Target, mitochondrial succinate dehydrogenase assembly factor 2 from Strongyloididae: MILLNTIKTIGASFSVVSKHNIYHTILKNAVSTDLKTKIIYKETDIQKQRARLYYQSKKRGILENDIIFGDFADEMLKSLSPKQLLEYDKIINGDTNEWDLFYYVTGRKEAPQEISKTSVFPIIKKFVSEKEGMNNCN

Starting binder, a nanobody of 117 residues: QVQLQESGGGLVQAGGSLRLSCKASGITVSDYQMTWYRQAPGKERELVALITNEGRILTVDSVKGRFTISRDNVQNTVYLEMNNLKPEDTAVYYCNAQSPYTDDEYWGQGTQVTVSS

A model of the two together, with the target as the first chain:
Amino acid sequence: MILLNTIKTIGASFSVVSKHNIYHTILKNAVSTDLKTKIIYKETDIQKQRARLYYQSKKRGILENDIIFGDFADEMLKSLSPKQLLEYDKIINGDTNEWDLFYYVTGRKEAPQEISKTSVFPIIKKFVSEKEGMNNCN
Amino acid sequence: QVQLQESGGGLVQAGGSLRLSCKASGITVSDYQMTWYRQAPGKERELVALITNEGRILTVDSVKGRFTISRDNVQNTVYLEMNNLKPEDTAVYYCNAQSPYTDDEYWGQGTQVTVSS
Repeated sequence: MILLNTIKTIGASFSVVSKHNIYHTILKNAVSTDLKTKIIYKETDIQKQRARLYYQSKKRGILENDIIFGDFADEMLKSLSPKQLLEYDKIINGDTNEWDLFYYVTGRKEAPQEISKTSVFPIIKKFVSEKEGMNNCN
Repeated sequence: QVQLQESGGGLVQAGGSLRLSCKASGITVSDYQMTWYRQAPGKERELVALITNEGRILTVDSVKGRFTISRDNVQNTVYLEMNNLKPEDTAVYYCNAQSPYTDDEYWGQGTQVTVSS
């Protein structure tokens, strides 16, 4: 089992500034022609969603999920496609309680089809599996 | 026009090896999340391995240690090296490219891998 309960709560509010800087930088660079403006506008909406999901991934309802989804966001969130970001949003902000979400992504409980058939869920599960392998303590 | 062309599939005995290639044109593979999927008869398409635009690799547990994804930016090609093949690896293997910034998604037509016992 992962020794998640030994990790102390860190003041995640201090990391919000760096996310705002990324967001403001992207918005500043969005001034262009009409065609490029449509592309840049779509990218800005994706970056807003990415920034919100980054924050929400680190602020779960149980410490285990703060760490698991926080680490996933640190390493993977900026590489997910818009489709995968939307799927991720629905998974972590949907109707699933925090303990079931933990059981699904660690493979301790089978996820319902609306989660398991998404393109992002296998990515989350594999990421978590790699972290458990790295922290394999009995 | 964007094209992903898979090659390298075929018939192989259990325990054998194959190397799949996904040659891309019209995109630069290092800008995309590049993914290998497979679909066995009567089953849903499943993720096998991916490499992100930043080079992070994930490989599913069922093929870990046997399959290796890699990327050659000069050849604009993504590979799946498959070793110690098992009959359950029999499937059509598909290359996929997804942008982290746009709705762009591209699929190859697939290459058949058949592993006989």

The site is mostly helical. Around target Ser79, Ser81 and Gln84 it offers hydrogen bonds, while Met76, Ile123 and Phe127 form a nonpolar patch. Its charged residues include Lys42, Arg50, Glu75, Lys78, Lys126 and Glu130.

Every structure and outcome here is computed, not measured. Numbering runs sequentially along each chain rather than by an antibody scheme. Substitutions are always in the binder, and the parent is the best design so far.

## Mutant 1

In CDR3, Gln98 hydrogen-bonds to target Ser81. Pro100 rests on target Ser79, and its backbone hydrogen-bonds to target Arg50. Is complex formation favoured or disfavoured by Gln98 to Leu with Pro100 to Asn?

Result: Strongly disfavoured in the prediction. No reliable pose emerges, and the parent stays. Losing proline's rigidity may loosen the loop, but the two substitutions cannot be separated here.

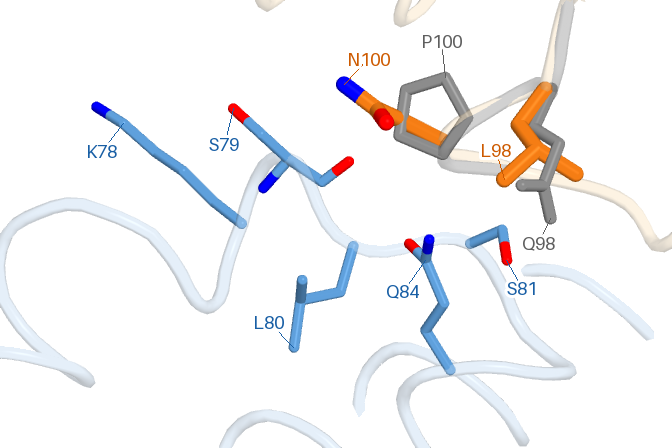
Gln98 to Leu and Pro100 to Asn, overlaid on the parent's pose near Ser79 and Ser81, with old side chains gray, new ones orange and target residues blue. The close-ups each come from a single predicted structure, whose polar contacts are dashed; only those that persist from model to model count as bonds in the text.

## Mutant 2

Gln33 in CDR1 hydrogen-bonds to the target's Gln84 and Ser79 backbone. Tyr101 in CDR3 only grazes target Glu43, Ile46, Arg50 and Pro82. Is binding worse or better with Gln33 to Arg and Tyr101 to Asp?

Result: Predicted to be much worse. The binder cannot be placed with confidence. Arginine may be too long for glutamine's hydrogen bonds, and aspartate could also be repelled by target Glu43.

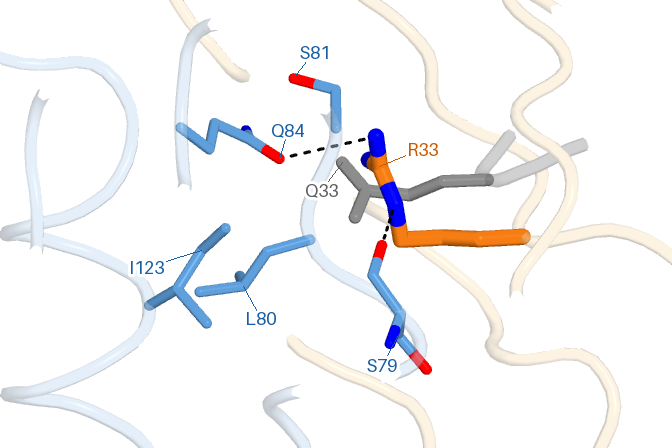
Gln33 to Arg, with target Ser79, Leu80 and Gln84.

## Mutant 3

Asp103 in CDR3 lies against target Lys42 and forms a salt bridge with it. Estimate whether Asp103 to Leu improves, impairs, or maintains binding.

Result: Likely impairs it severely, with no convincing complex predicted. Leucine cannot pair with a positive charge, so the salt bridge probably helps anchor the loop.

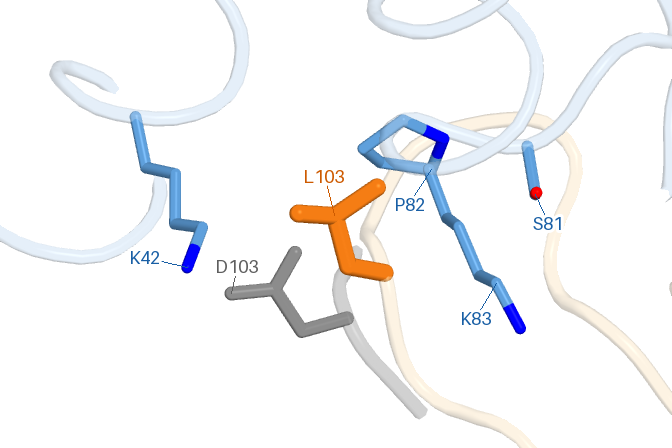
Asp103 to Leu, overlaid on the parent's pose near target Lys42 and Pro82.

## Mutant 4

The backbone of Thr59 in CDR2 hydrogen-bonds to target Lys126, while Thr102 in CDR3 brushes target Glu43 and Pro82. Do Thr59 to Asp and Thr102 to Asn favour or disfavour complex formation?

Result: Formation is predicted to be favoured, and this mutant becomes the parent. Asp59 has no lasting target contact, and Asn102 only skims Pro82. Target Lys126 loses its packing with binder Leu58 and its salt bridge with binder Asp61, but also no longer sits near binder Lys64. Relief of that repulsion may help, though the contacts do not clearly explain the gain.

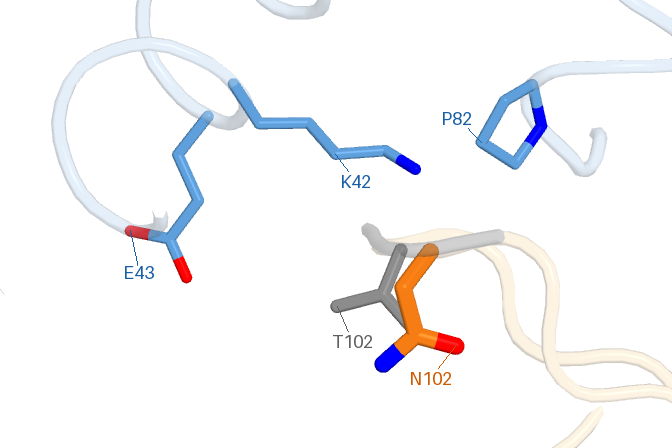
Thr102 to Asn, with target Lys42, Glu43 and Pro82.

## Mutant 5

Pro100 still meets target Ser79 and, through its backbone, Arg50. Is binding worse or better with Pro100 to Asp?

Result: Much worse in the model, which finds no dependable pose. Although target Arg50 might seem to invite an acid, proline's ring and restricted backbone probably matter more.

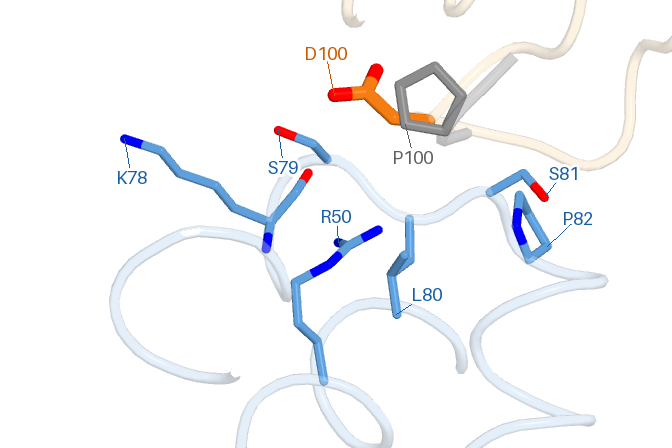
Pro100 to Asp, with target Arg50, Ser79 and Ser81.

## Mutant 6

Ser99 in CDR3 makes only glancing contact with target Ser81 and Pro82. Estimate whether Ser99 to Met improves, impairs, or maintains binding.

Result: Predicted to impair it. Methionine grazes the same residues, so the contacts leave the loss unexplained. A small polar residue may simply suit this loop better.

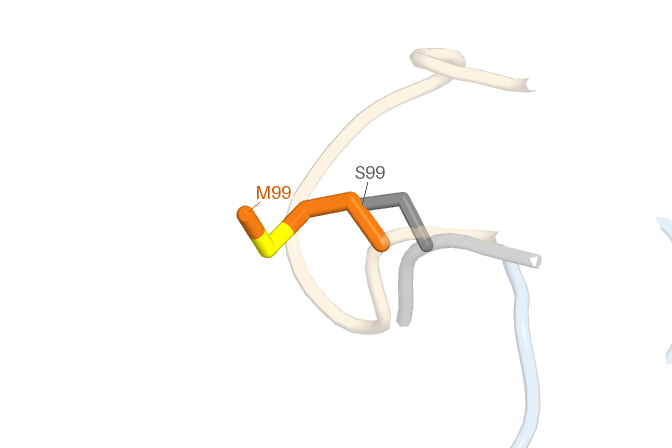
Ser99 to Met, with no target residue close enough to draw.

## Mutant 7

Gln33 bonds to target Ser79 and Gln84, while Ile57 in CDR2 scarcely reaches target Glu130. Is complex formation favoured or disfavoured by Gln33 to Glu with Ile57 to Leu?

Result: Computed to be heavily disfavoured, with no trustworthy pose. Glutamate keeps glutamine's shape but loses its hydrogen-bond donor and adds a charge. That is a plausible cause, although Leu57 may contribute.

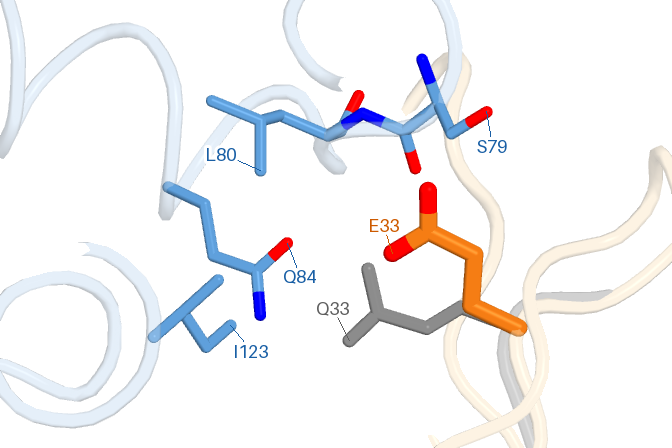
Gln33 to Glu, overlaid on the parent's pose near target Ser79 and Gln84.

## Mutant 8

Leu58 in CDR2 nestles against target Met76 and Phe127, and Asn102 skims target Pro82. Is binding worse or better with Leu58 to Phe and Asn102 to Val?

Result: Predicted to be far worse. Phe58 meets target Met76, Ile123, Lys126 and Phe127, and Val102 brushes Ile39, Glu43, Ile46 and Pro82. Binder Asp59 gains a salt bridge to Lys126 and binder Asp103 reaches Pro82, while binder Leu47 leaves target Pro122. Extra contacts need not mean a better fit: the ring may be too bulky, though its effect is not isolated.

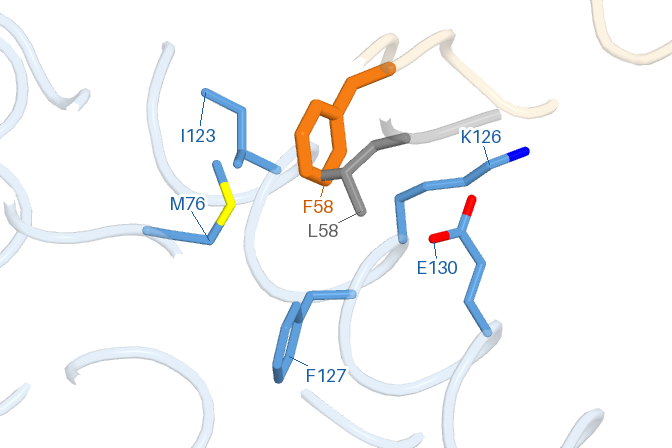
Leu58 to Phe, with target Met76, Ile123, Lys126 and Phe127.

## Mutant 9

Asn53 in CDR2 hydrogen-bonds to target Ser79. Estimate whether Asn53 to Asp improves, impairs, or maintains binding.

Result: Expected to improve it, and this mutant becomes the parent. Asp53 keeps the bond, and binder Leu58 regains contact with target Lys126. A carboxylate may accept the hydrogen bond more strongly and suit the charge of neighbouring target Lys78, although it forms no salt bridge.

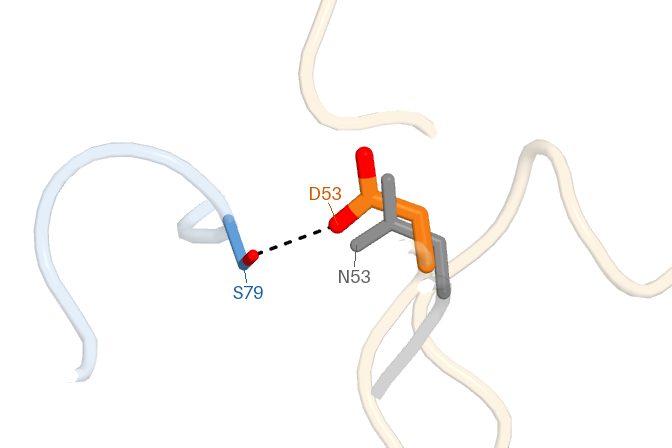
Asn53 to Asp, with target Ser79.

## Mutant 10

Leu50 in CDR2 sits against target Ile123, and Pro100 engages target Ser79 and Arg50. Do Leu50 to Gln and Pro100 to Ile favour or disfavour complex formation?

Result: They greatly disfavour it in the prediction, leaving the pose uncertain. Either could be responsible, since glutamine brings polarity to a nonpolar contact and isoleucine lacks proline's backbone constraint.

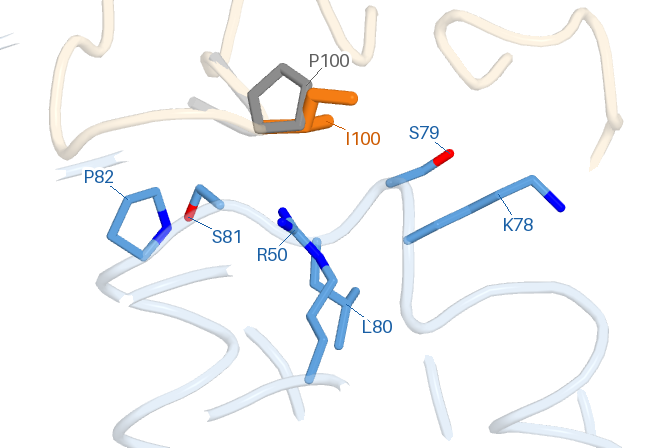
Pro100 to Ile, overlaid on the parent's pose near target Arg50 and Ser79.

## Mutant 11

Asp53 bonds to target Ser79, and Tyr101 now leans on target Glu43. Is binding worse or better with Asp53 to Lys and Tyr101 to Gln?

Result: Modelled as far worse. Lys53 finds no stable partner, and Gln101 only grazes target Ile46 and Pro82. Binder Glu54 picks up a hydrogen bond to Ser79, apparently without compensating. This fits a preference for a short acceptor at position 53, though losing the aromatic ring may also cost.

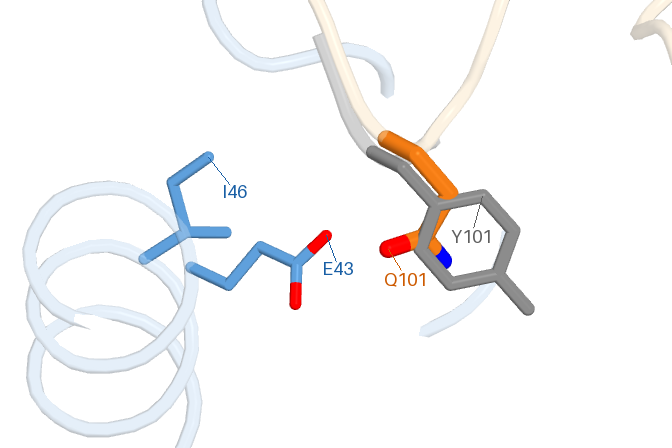
Tyr101 to Gln, with target Glu43 and Ile46.

## Mutant 12

Gln33 retains its bonds to the target's Ser79 backbone and Gln84. Estimate whether Gln33 to Arg alone improves, impairs, or maintains binding.

Result: Likely impairs it greatly, as predicted for mutant 2, and again no reliable pose appears. Arginine is enough to cause the loss by itself, probably because its long, charged side chain fits this spot poorly.

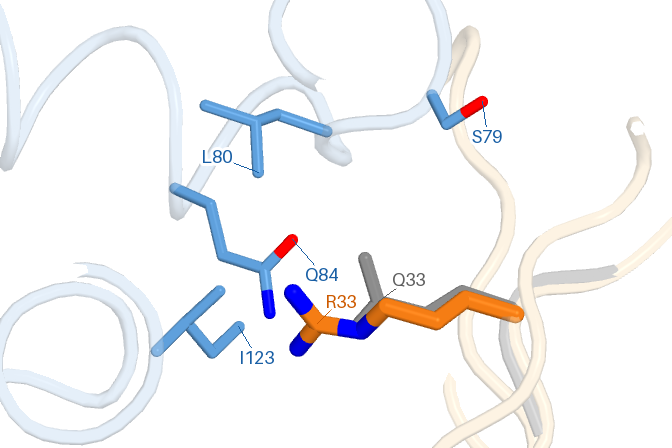
Gln33 to Arg, overlaid on the parent's pose near target Ser79 and Gln84.

## Mutant 13

Arg56 in CDR2 forms salt bridges with target Glu75 and Glu130, while lying near the like charge of target Lys131. Leu58 contacts target Met76, Lys126 and Phe127. Is complex formation favoured or disfavoured by Arg56 to Ser with Leu58 to Met?

Result: Strongly disfavoured by the computation, with no well-defined complex. Serine cannot replace the salt bridges, and flexible methionine may fit less snugly than leucine. Their separate costs are unknown.

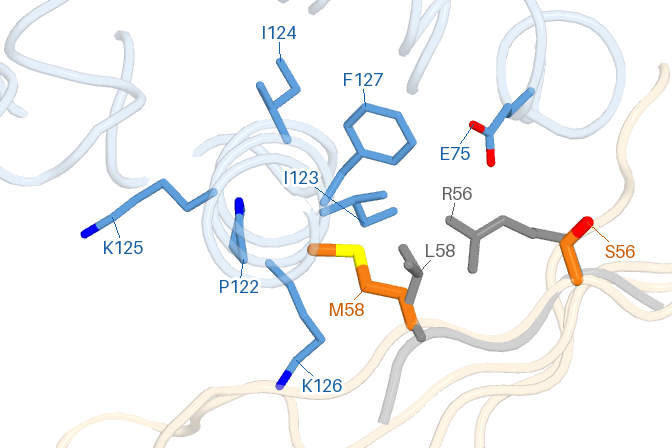
Arg56 to Ser and Leu58 to Met, overlaid on the parent's pose near target Glu75, Lys126 and Phe127.

## Mutant 14

Asp103 pairs with target Lys42, whereas Glu105, also in CDR3, has no persistent target contact. Is binding worse or better with Asp103 to Ser and Glu105 to Asp?

Result: Predicted to be much worse. Neither new residue holds on to the target, and the binder shifts. Given mutant 3, the missing salt bridge is the likelier cause.

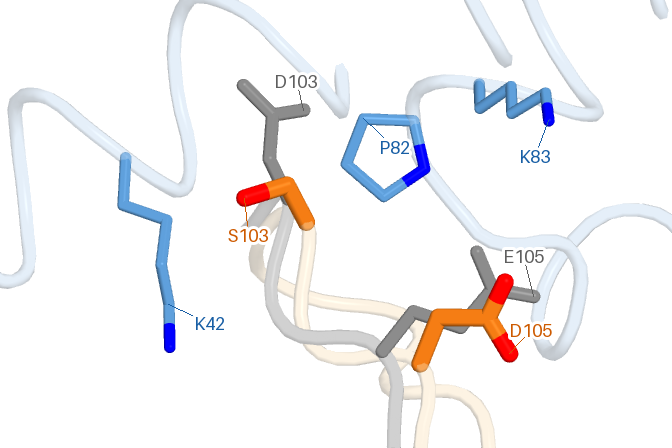
Asp103 to Ser and Glu105 to Asp, with target Lys42, Pro82 and Lys83.

## Mutant 15

Leu58 lies against target Met76, Lys126 and Phe127. Estimate whether Leu58 to Gln improves, impairs, or maintains binding.

Result: Expected to impair it severely, with no credible pose. Burying an amide against this largely nonpolar surface probably strips away water without supplying replacement hydrogen bonds.

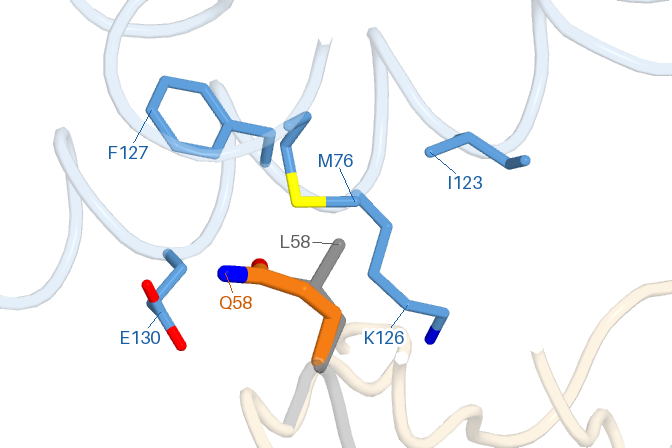
Leu58 to Gln, overlaid on the parent's pose near target Met76, Lys126 and Phe127.

## Mutant 16

Gln33 links the target's Ser79 backbone and Gln84. Is complex formation favoured or disfavoured by Gln33 to Lys?

Result: Sharply disfavoured in the model, which cannot settle on a placement. Lysine, like arginine, donates hydrogen bonds, whereas glutamate accepts them. The site appears to prefer a neutral amide that can do both.

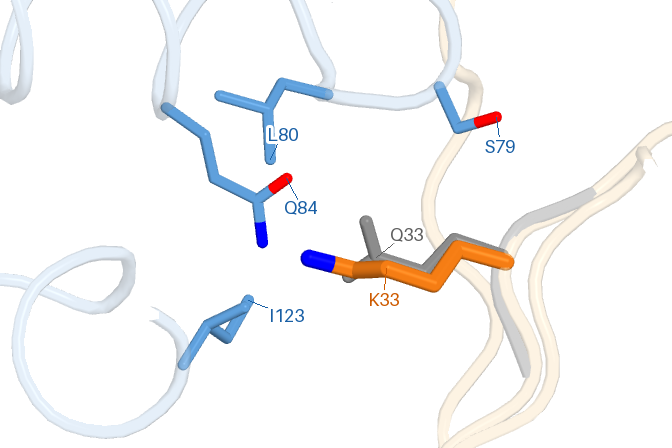
Gln33 to Lys, overlaid on the parent's pose near target Ser79 and Gln84.

## Mutant 17

Leu50 makes a nonpolar contact with target Ile123. Is binding worse or better with Leu50 to Asp?

Result: Computed to be far worse, with no dependable pose. Aspartate probably gives up hydrophobic packing and buries an unpaired charge. The loss seen when Gln50 is part of mutant 10 also fits a need for a nonpolar residue.

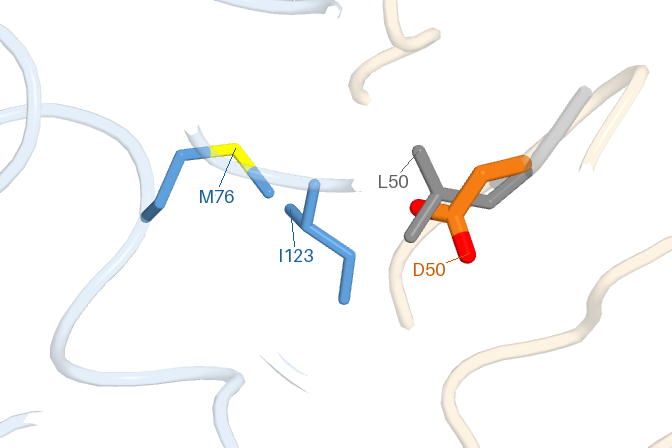
Leu50 to Asp, overlaid on the parent's pose near target Met76 and Ile123.

## Mutant 18

Gln98 both touches and hydrogen-bonds to target Ser81, and Tyr101 rests on target Glu43. Estimate whether Gln98 to Val with Tyr101 to Phe improves, impairs, or maintains binding.

Result: Predicted to improve it, and both substitutions are kept. Val98 sits against Ser81 without the hydrogen bond, and Phe101 lightly touches target Ile46 and Pro82. Less polar side chains may shed water more easily, but neither can be credited alone. That the bond is dispensable here points to Pro100 as the likelier source of the loss in mutant 1.

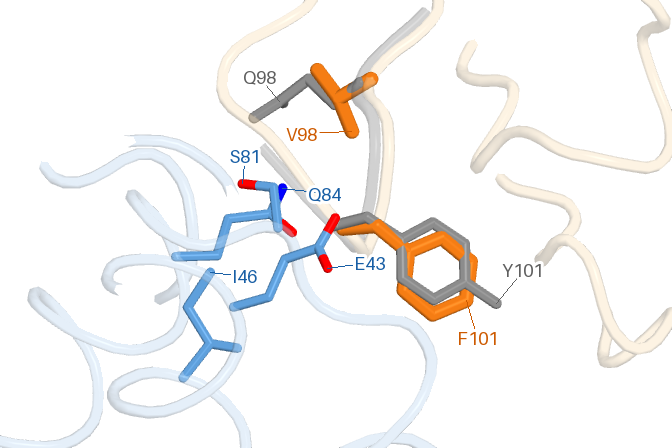
Gln98 to Val and Tyr101 to Phe, with target Glu43, Ile46, Ser81 and Gln84.

## What the predictions favour

The best design is mutant 18: QVQLQESGGGLVQAGGSLRLSCKASGITVSDYQMTWYRQAPGKERELVALITDEGRILDVDSVKGRFTISRDNVQNTVYLEMNNLKPEDTAVYYCNAVSPFNDDEYWGQGTQVTVSS

It carries Asn53 to Asp, Thr59 to Asp, Gln98 to Val, Tyr101 to Phe and Thr102 to Asn. It is predicted to bind far better than the starting nanobody, with a confidently modelled interface. Its framework also takes part: Glu44 pairs with target Lys117, Leu47 lies on target Pro122 and Lys126, and the Val60 backbone hydrogen-bonds to that same lysine.

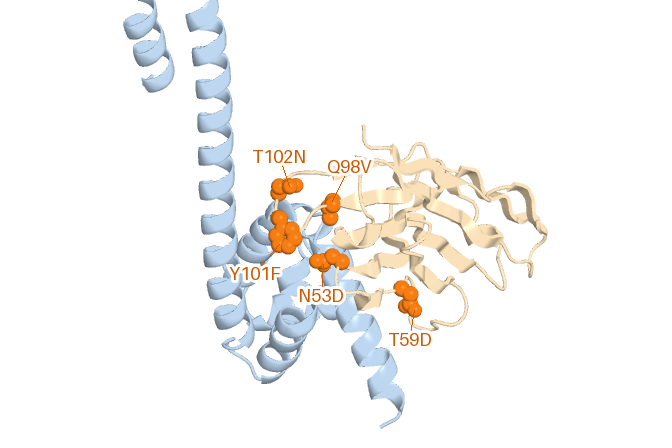
The final complex, with the target pale blue, the binder pale orange and side chains that differ from the start as orange spheres.

Around target Ser79, the predictions favour a binder with a neutral amide at position 33, a short acidic acceptor at 53 and proline at 100. Over the target's nonpolar patch they favour leucines at 50 and 58. They also favour matched charges, with Asp103 facing target Lys42 and, on less direct evidence, Arg56 facing target Glu75 and Glu130.

There is room for change at binder positions 59, 98, 101 and 102, although the gains there come from paired substitutions. The predictions argue against a charge at 33, polar residues at 50 or 58, methionine at 99, and removing Pro100 or the acid at 103. Lysine at 53 and an aromatic ring at 58, each seen only alongside another substitution, are probably best avoided too.